User: I want to learn what makes a nanobody better against one target. What are the two starting sequences?

Advisor: The target is the nucleoid-associated protein SAMN05421540_103162 from Psychroflexus, possibly just one domain of it.
Target sequence: MFGDMMGMMSKLKEAQQKVEETKKRLDTVTLSEQSNDGLLKVTITANREIKSLDIDDELFEDKEQLEDYLILTLNKAIQKATEVNEAEISAVAKDGMPDIPGLTS
Starting nanobody: QVQLVESGGGLVQAGGSLRLSCAASGSIFRIRRMGWYRQAPGKQRELVATISSSGSTNYADSVKGRFTISRDNAKNTVYLQMNSLKPEDTAVYYCRHTIDIGGSLSLYWGQGTQVTVSS

The predicted pose of the binder on its target:
């Protein structure tokens, strides 16, 4: 009983450490997203840090248009980064545990 | 593919009025912003008016109080009512729309319609 509990706690600590190591590695995983026409391009990390914006001069002609491009494209980039982040962390957390139905990202 | 077609341009005397229309056709997911731009010979293209999907409008200072933008979402059509026209309003008028396809934006331009205001 105690030996089984101590073994399980050791595996949980190892999984926690692997998760933390993965979170740090995700700082170096970059993703790109852009508007349909390519006038706005975004580079973001899998930890949702925006690294660059490439904004075509045409988008500066209408300030509210630029705002719409930014909101939609940045939110899509953040969603994409979140999906990658959750998939990577879930895969590492699941490595020492039974497969649980519905645990996907 | 989306196509924008302007109509309603022509020759008018100063002080007169014209109504421009721009109809969008093709596979359209959603038109977010509709707008009118104009370009006179030898000049840079300039924003005239825009209208959001919610009906919020913005106008260039040079046309405020004289021009009115409106939209008909059921027909995917934008209008520009131009009153008290001046020779300085002479230009090719283009519609330009911001179109949302699958949560991602593109700009589409019409081919333009000539407006000429004689003194």
């Amino acid at each position: 009983m105690f030996g089984d509990m101590m073994g399980m706690m050791s595996k949980l600590k190892e999984a926690q450490q692997k998760v933390e190591e993965t979170k740090k590695r995700l700082d170096t995983v970059t993703l790109s997203e852009q508007s349909n026409d390519g006038l706005l391009k975004v580079t973001i990390t899998a930890n949702r840090e925006i690294k660059s914006l490439d904004i075509d001069d045409e988008l500066f002609e209408d300030k509210e248009q630029l705002e719409d491009y930014l909101i939609l494209t940045l939110n899509k980039a953040i969603q994409k980064a979140t999906e990658v982040n959750e998939a990577e962390i879930s895969a590492v957390a699941k490595d020492g545990m039974p497969d649980i139905p519905g645990l996907t990202s | 593919q989306v196509q924008l077609v302007e109509s309603g341009g022509g020759l008018v005397q100063a002080g007169g009025s014209l109504r421009l229309s721009c109809a969008a056709s093709g596979s359209i997911f959603r038109i977010r912003r509709m707008g009118w731009y104009r370009q006179a010979p030898g000049k840079q293209r300039e924003l005239v008016a825009t209208i959001s999907s919610s009906g919020s409008t913005n106008y260039a200072d040079s046309v405020k109080g004289r021009f009115t933008i409106s939209r008909d979402n059921a027909k995917n059509t934008v209008y520009l009512q131009m009153n008290s026209l001046k020779p300085e309003d002479t230009a090719v008028y283009y519609c330009r729309h911001t179109i949302d396809i699958g949560g991602s934006l593109s700009l589409y331009w019409g081919q333009g319609t000539q407006v000429t205001v004689s003194s």

User: Where does the nanobody sit, and how is each effect judged?

Advisor: It sits on a strongly acidic patch of the target: Glu58, Glu61, Asp62, Glu64 and Asp68, with Gln65, Tyr69 and Leu72 among them, Lys76 at one end and a loop at Ser35 to Asp37 alongside. In the binder, Arg33 (CDR1), Arg45 (framework) and Arg96 (CDR3) form salt bridges with the acids, while CDR3 residues 104 to 107 lie along the loop and over Tyr69. Numbering is sequential along each chain. Structures and effects on binding alike are computed, judged from how a structure prediction model rates the interface; nothing here is measured.

User: Start with R33E/S106R. Which way does predicted binding move?

Advisor: Arg33 forms salt bridges with target Asp62 and Glu64 and lies against Gln65. Ser106, in CDR3, rests on target Asp37. The direction is downward, and steeply: binding is predicted to be far worse, so the starting design remains the working design. The model finds no reliable placement for the new side chains. A likely factor is charge, since Glu33 would face acids that Arg33 had paired with, but S106R changes too.

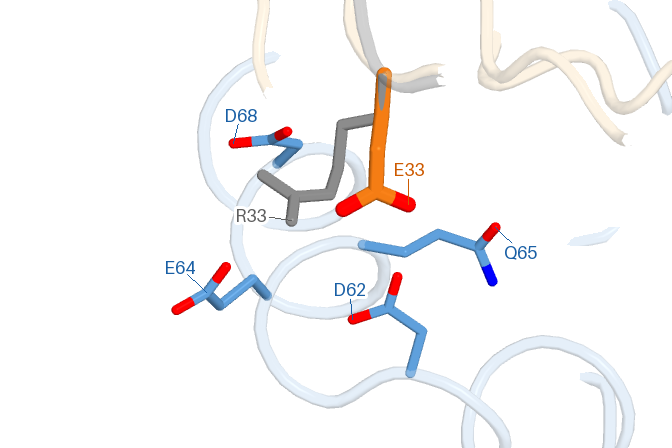
R33E laid onto the earlier design's pose, with the old side chain gray, the new one orange and target residues Asp62, Glu64, Gln65 and Asp68 blue. Each close-up shows one of several predicted models, with close polar atoms joined by dashes; some don't hold up in repeat predictions, and the text doesn't count them.

User: Take G103N/S104A/S106A on the same working design. Beneficial, detrimental or neutral?

Advisor: All three sit in CDR3. Gly103 only grazes target Leu72 and Lys76, the Ser104 side chain hydrogen-bonds to the backbone of Asn36, and Ser106 rests on Asp37. The predicted label is detrimental, and the working design is unchanged. The new contacts can't be read with confidence. Asn103 adds a side chain where glycine had none, which may crowd the loop, but the three replacements can't be separated.

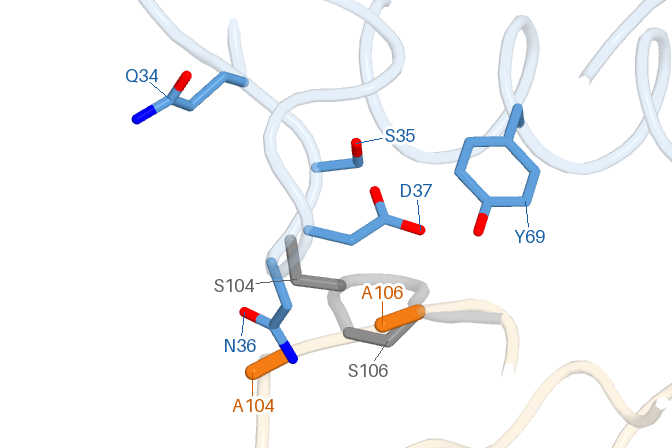
S104A and S106A laid onto the earlier design's pose, with target residues Gln34, Ser35, Asn36, Asp37 and Tyr69.

User: And R33K/S106R, which keeps a positive charge at 33? Is it worth making if the goal is tighter binding?

Advisor: The old contacts are those of the first design: Arg33 with Asp62, Glu64 and Gln65, and Ser106 with Asp37. No, it is predicted to bind far worse, and the working design stays. Again the model settles on no dependable pose. Keeping the charge at 33 isn't enough here; the large Arg106, common to both designs, may be part of the problem.

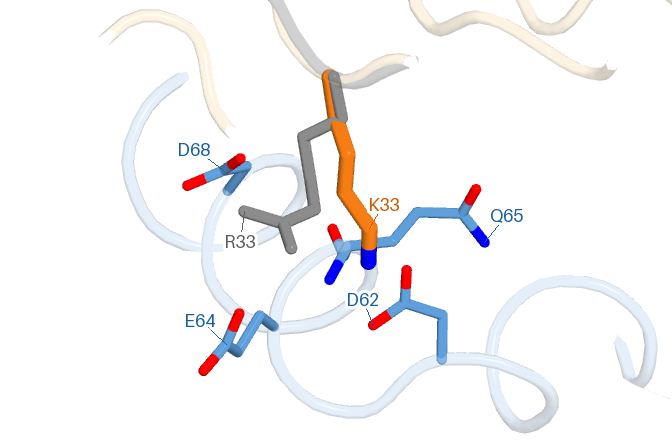
R33K laid onto the earlier design's pose, with target residues Asp62, Glu64, Gln65 and Asp68.

User: Next, S104L/S106D. Would the binder hold the target more firmly?

Advisor: Ser104 bonds through its side chain to the backbone of target Asn36, and Ser106 rests on Asp37. The prediction is much less firmly, so neither replacement is kept. No trustworthy new contacts emerge. One plausible reason is that Asp106 would put a negative charge near the target's own Asp37, though S104L may contribute as well.

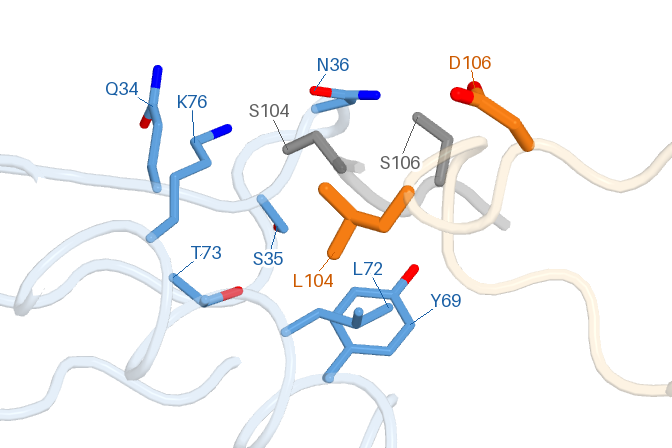
S104L and S106D, with target residues Gln34, Ser35, Asn36, Tyr69, Leu72, Thr73 and Lys76.

User: Now R32N/I101H. In which direction does binding go?

Advisor: Arg32, in CDR1, lies against target Leu72, away from any acidic partner. Ile101, in CDR3, has no steady contact. Upward: binding is predicted to improve, and the working design now carries Asn32 and His101. His101 rests on target Asn36, while Asn32 just grazes Asp68. Arg96 loses its salt bridge with Glu58, and Leu107 its packing on Tyr69. The new His101 contact may help, but the contacts as a whole don't fully explain the gain.

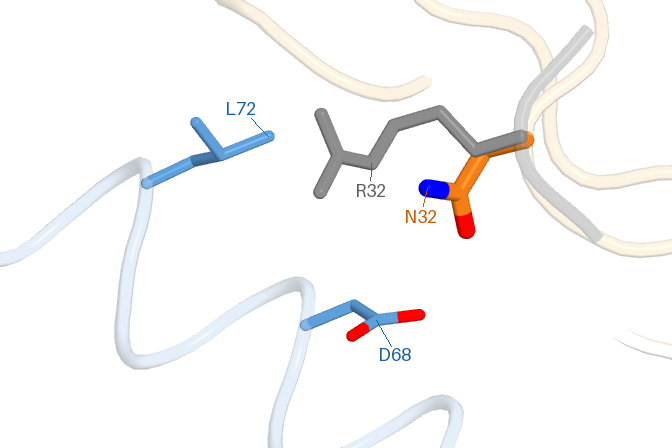
R32N, with target residues Asp68 and Leu72.

User: On that design, what label fits H101I/S104D/S106T?

Advisor: His101 rests on Asn36, the Ser104 side chain bonds to the Asn36 backbone, and Ser106 hydrogen-bonds to Asn36 and touches Asp37. Detrimental, by a wide margin in the prediction; the working design keeps His101, Ser104 and Ser106. Asp104 does gain a salt bridge with target Lys76, and Thr106 keeps its predecessor's contacts. But Ile101 loses its steady contact, and Leu105 loses its backbone hydrogen bonds with Asn36 and Asp37. That loss probably outweighs the new salt bridge.

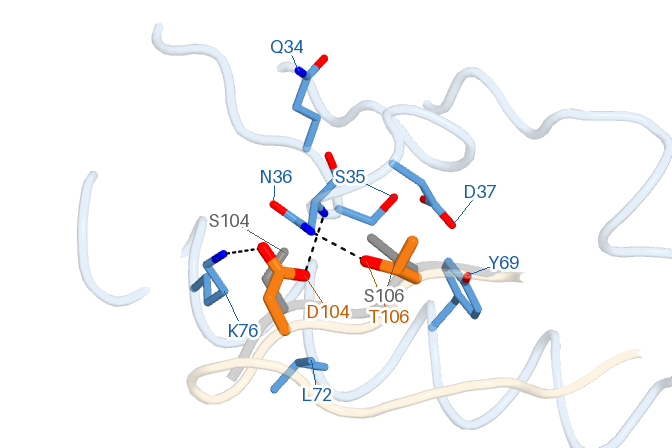
S104D and S106T, with target residues Gln34, Ser35, Asn36, Asp37, Tyr69, Leu72 and Lys76.

User: Is M34Q/S106A worth making for tighter binding?

Advisor: Met34, in CDR1, has no steady target contact; Ser106 bonds to Asn36 and touches Asp37. Yes, likely: it is predicted to bind better, and Gln34 and Ala106 join the working design. Ala106 now rests on both Asn36 and Asp37, Thr98 packs against Gln65, and Leu107 against Tyr69, though Arg96 gives up a hydrogen bond to Gln65. Small, nonpolar Ala106 may let the loop sit closer. Gln34 still touches nothing on the target, so its share is unclear.

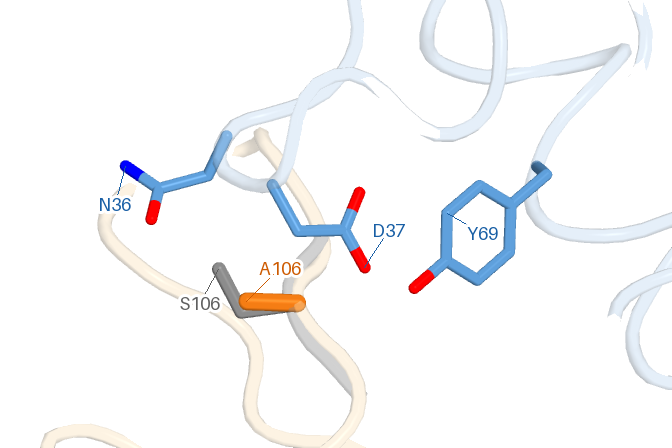
S106A, with target residues Asn36, Asp37 and Tyr69.

User: Suppose F29S/D100E/S104A is chosen next. Does the binder hold on more firmly?

Advisor: Phe29 (CDR1) and Asp100 (CDR3) have no steady contact, while the Ser104 side chain bonds to the Asn36 backbone. More firmly, by prediction, and the working design takes up Ser29, Glu100 and Ala104. Ala104 still reaches Asn36, now through its own backbone. Arg33 adds a salt bridge with Asp68, and the backbones of His101 and Gly102 bond to Asn36 and Lys76. Leu105 loses its backbone bond with Asp37. The added polar contacts plausibly account for the gain, but no single replacement can be credited.

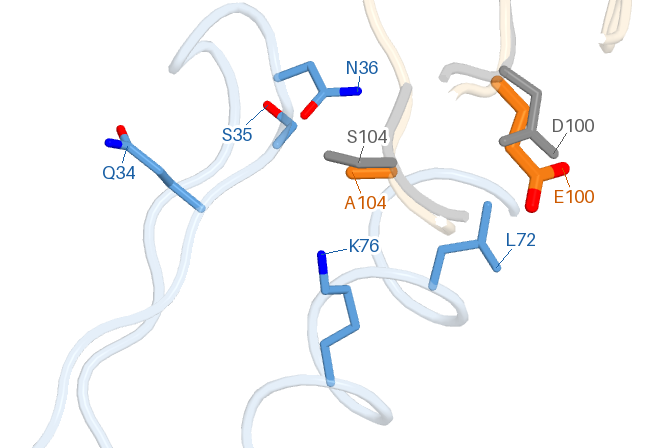
S104A and D100E, with target residues Gln34, Ser35, Asn36, Leu72 and Lys76.

User: What direction for E100A/H101I/A104T?

Advisor: Glu100 grazes Leu72, His101 bonds to Asn36 through its backbone, and Ala104 does the same while resting on it. Downward: binding is predicted to be worse, and all three residues stay as they were. Thr104 shifts to Ser35, Ile101 packs on Asn36 without the backbone bond, and Leu107 loses its packing on Glu58, Gln65 and Tyr69. The bulkier Thr104 may disturb the loop, though it isn't tested alone.

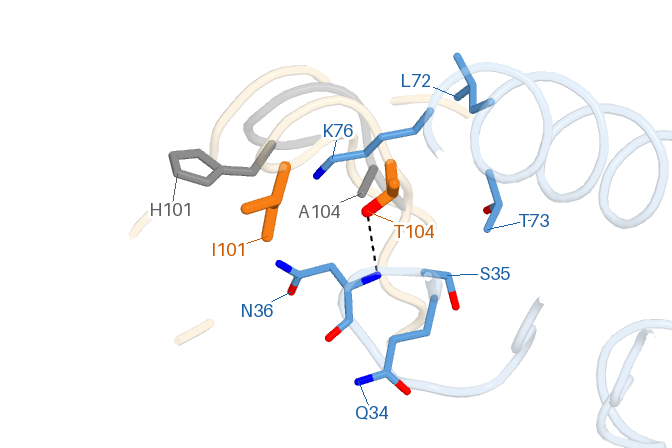
A104T and H101I, with target residues Gln34, Ser35, Asn36, Leu72, Thr73 and Lys76.

User: R33N/G102S/L105K: beneficial, detrimental or neutral?

Advisor: Arg33 pairs with Asp62, Glu64 and Asp68. The Gly102 backbone bonds to Lys76. Leu105 lies over Asp68, Tyr69 and Leu72 and shares backbone bonds with Asn36. Detrimental, with a large predicted loss; the working design is untouched. The new side chains have no reliable placement. Asn33 gives up the charge that suits the acids, and Lys105 puts a charge where a greasy side chain met Tyr69 and Leu72; either could hurt.

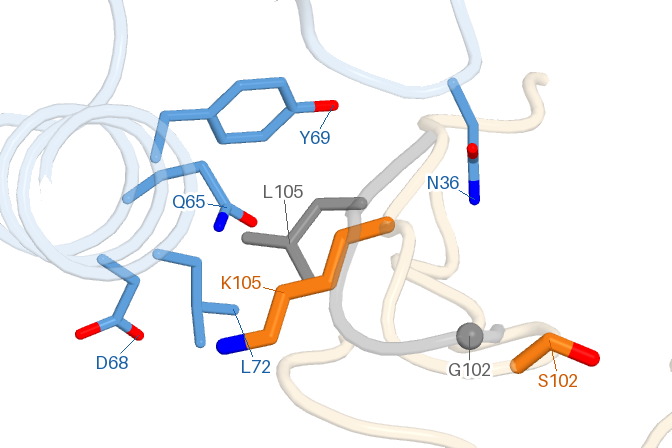
L105K and G102S laid onto the earlier design's pose, with target residues Asn36, Gln65, Asp68, Tyr69 and Leu72.

User: Is N32G/T50R/G103Q worth making?

Advisor: Asn32 by now hydrogen-bonds to Gln65 and Asp68, Thr50 in CDR2 brushes Asp62, and Gly103 grazes Leu72 and Lys76. No, it is predicted to bind far worse, so nothing carries over. The model offers no dependable contacts. Gly32 has no side chain to replace asparagine's bonds, a probable cost. Arg50 near an acid might look attractive, yet it doesn't rescue this combination.

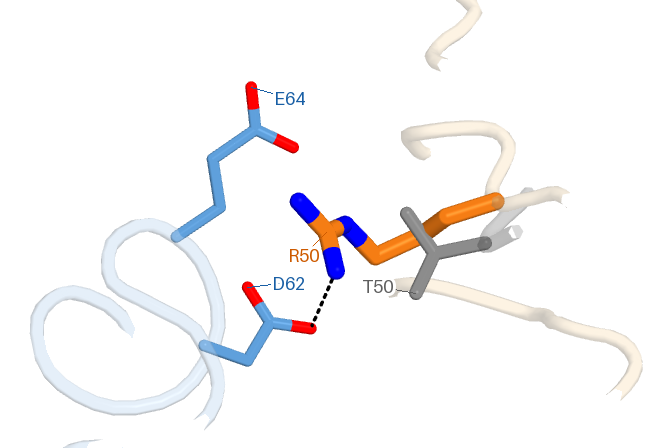
T50R, with target residues Asp62 and Glu64.

User: And T50F/G102S: would the grip be firmer?

Advisor: Thr50 only brushes Asp62, and the Gly102 backbone bonds to Lys76. Far less firm, the prediction says, and the working design keeps both residues. Phe50 packs on Asp62, and Ser102 merely grazes Lys76. Arg33 trades its Glu64 salt bridge for one with Glu61, Tyr37 gains a bond to Glu61, and Asn32 loses Gln65. The large aromatic ring at 50 probably displaces its neighbors, though G102S may add to the harm.

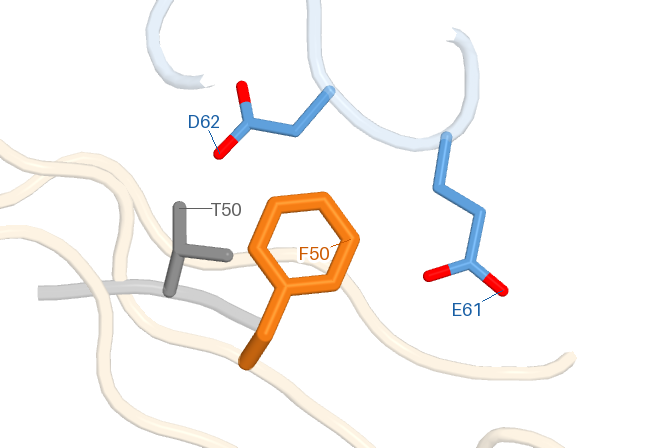
T50F, with target residues Glu61 and Asp62.

User: Which way for T98S/H101S/G102K?

Advisor: Thr98, in CDR3, hydrogen-bonds to Gln65 and packs on it; the backbones of His101 and Gly102 bond to Asn36 and Lys76. No clear direction: predicted binding is about the same, and the working design is retained. All three positions keep their hydrogen bonds, which probably explains the small effect. Elsewhere, Arg33 loses Asp68 and Arg45 loses Glu58, while Glu100 now packs on Leu72.

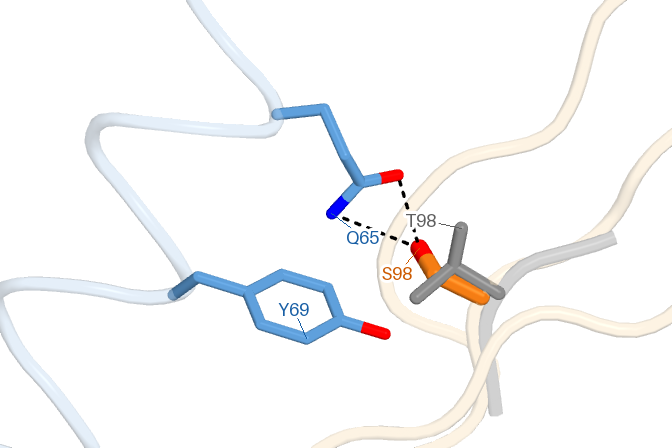
T98S, with target residues Gln65 and Tyr69.

User: How would you label R96T/L105Y?

Advisor: Arg96 forms salt bridges with Glu61 and Asp62, and Leu105 covers Asp68, Tyr69 and Leu72 while its backbone bonds with Asn36. Detrimental, and strongly so by prediction; Arg96 and Leu105 remain. No new contacts can be trusted. Thr96 lacks the charge to pair with the acids, a likely cost, but the bulkier Tyr105 may matter too.

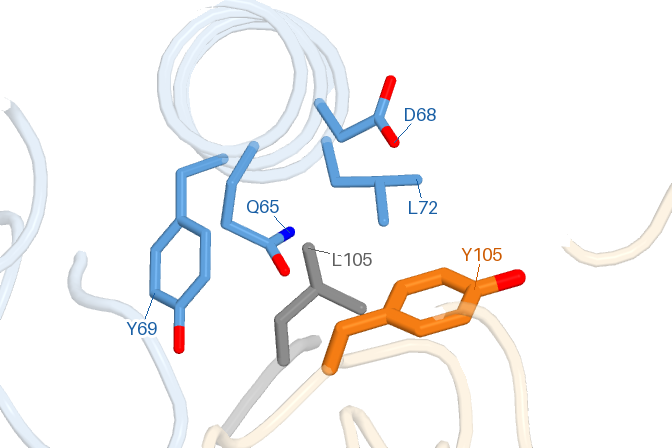
L105Y laid onto the earlier design's pose, with target residues Gln65, Asp68, Tyr69 and Leu72.

User: Q34M/A104T, then. Worth making?

Advisor: Gln34 has no steady target contact; Ala104 rests on Asn36 and bonds to it through its backbone. No: predicted binding is far worse, and the working design keeps Gln34 and Ala104. Met34 touches nothing either. Thr104 packs on Ser35 and Lys76, and its side chain bonds to the Asn36 backbone. Yet Arg33 loses its salt bridge with Asp68 and Arg96 its one with Asp62, which may be the larger cost. Which replacement causes this is unclear.

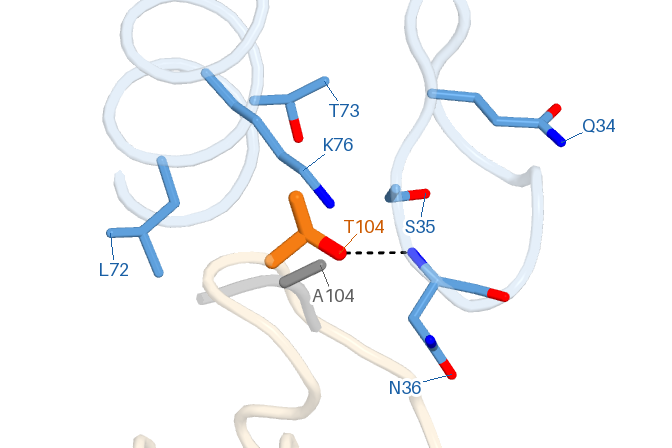
A104T, with target residues Gln34, Ser35, Asn36, Leu72, Thr73 and Lys76.

User: If R96I/G103R/A106T is chosen, does the binder hold more firmly?

Advisor: Arg96 pairs with Glu61 and Asp62, Gly103 grazes Leu72 and Lys76, and Ala106 rests on Asn36 and Asp37. Less firmly, according to the prediction, so none of the three is adopted. Ile96 only grazes Gln65, Arg103 finds a hydrogen bond to Gln79, and Thr106 keeps Asp37 but not Asn36. Uncharged Ile96 can't replace arginine's salt bridges, probably part of the loss.

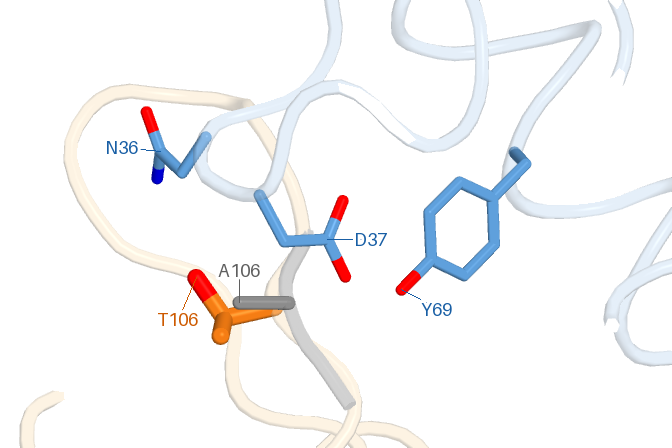
A106T, with target residues Asn36, Asp37 and Tyr69.

User: What about N32R/T50S, which restores the original arginine at 32?

Advisor: Asn32 bonds to Gln65 and Asp68; Thr50 brushes Asp62. Downward again in the prediction, and Asn32 and Thr50 stay. Arg32 only grazes Leu72, and Ser50 grazes Asp62 and Glu64. Arg96 gains a bond to Gln65, but the Gly102 backbone loses Lys76. Arg32 finds no acidic partner to repay the lost asparagine bonds, a likely reason, with T50S as a possible contributor.

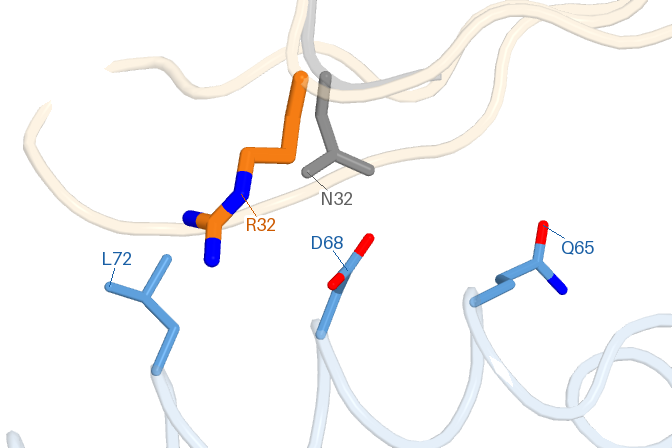
N32R, with target residues Gln65, Asp68 and Leu72.

User: So which design is best overall?

Advisor: The one reached with F29S/D100E/S104A, which nothing later displaces. Against the start it carries F29S, R32N, M34Q, D100E, I101H, S104A and S106A, and it is predicted to bind far better.
Final design: QVQLVESGGGLVQAGGSLRLSCAASGSISRINRQGWYRQAPGKQRELVATISSSGSTNYADSVKGRFTISRDNAKNTVYLQMNSLKPEDTAVYYCRHTIEHGGALALYWGQGTQVTVSS

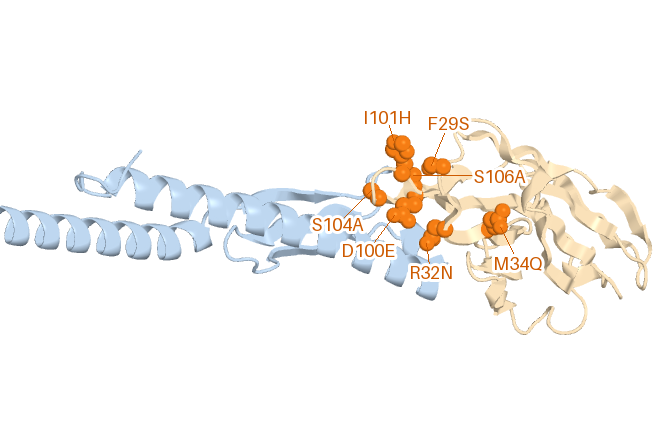
The whole final complex, target pale blue and binder pale orange, with the side chains that differ from the start as orange spheres.

User: What does this target want from a binder?

Advisor: The predictions favor positive charge aimed at the acids. Arg33 spans Asp62, Glu64 and Asp68, Arg96 pairs with Glu61 and Asp62, and Arg45 with Glu58 and Glu61. Every replacement tried at 33 or 96 comes out worse, even lysine at 33, though always alongside other changes; Arg45 is never varied. Charge alone isn't enough: at 32, the smaller polar asparagine, bonding to Gln65 and Asp68, looks better than arginine.

Along the Asn36 and Asp37 loop, the favored side chains are small. Alanine at 104 and 106 is in the best design, while leucine, aspartate and threonine at 104, and arginine, aspartate and threonine at 106, appear only in designs predicted to be worse. Alanine at both also appears in one poorer design, beside G103N, so context counts. Keep Leu105 as a greasy cover over Tyr69 and Leu72; lysine and tyrosine there both accompany large losses. Leu107, never varied, also packs on Tyr69.

Glycine at 103 and threonine at 50 look safest, since every design that changes them is predicted to be worse. Position 102 is less certain: serine appears in two poor designs, but lysine in one that holds level. Thr98 and His101 also seem to tolerate serine there, provided their hydrogen bonds to Gln65 and Asn36 survive. What to avoid, then, is bulk in the tight CDR3 loop, negative charge facing the acids, and any new contact bought by disturbing the arginines or the CDR3 backbone bonds.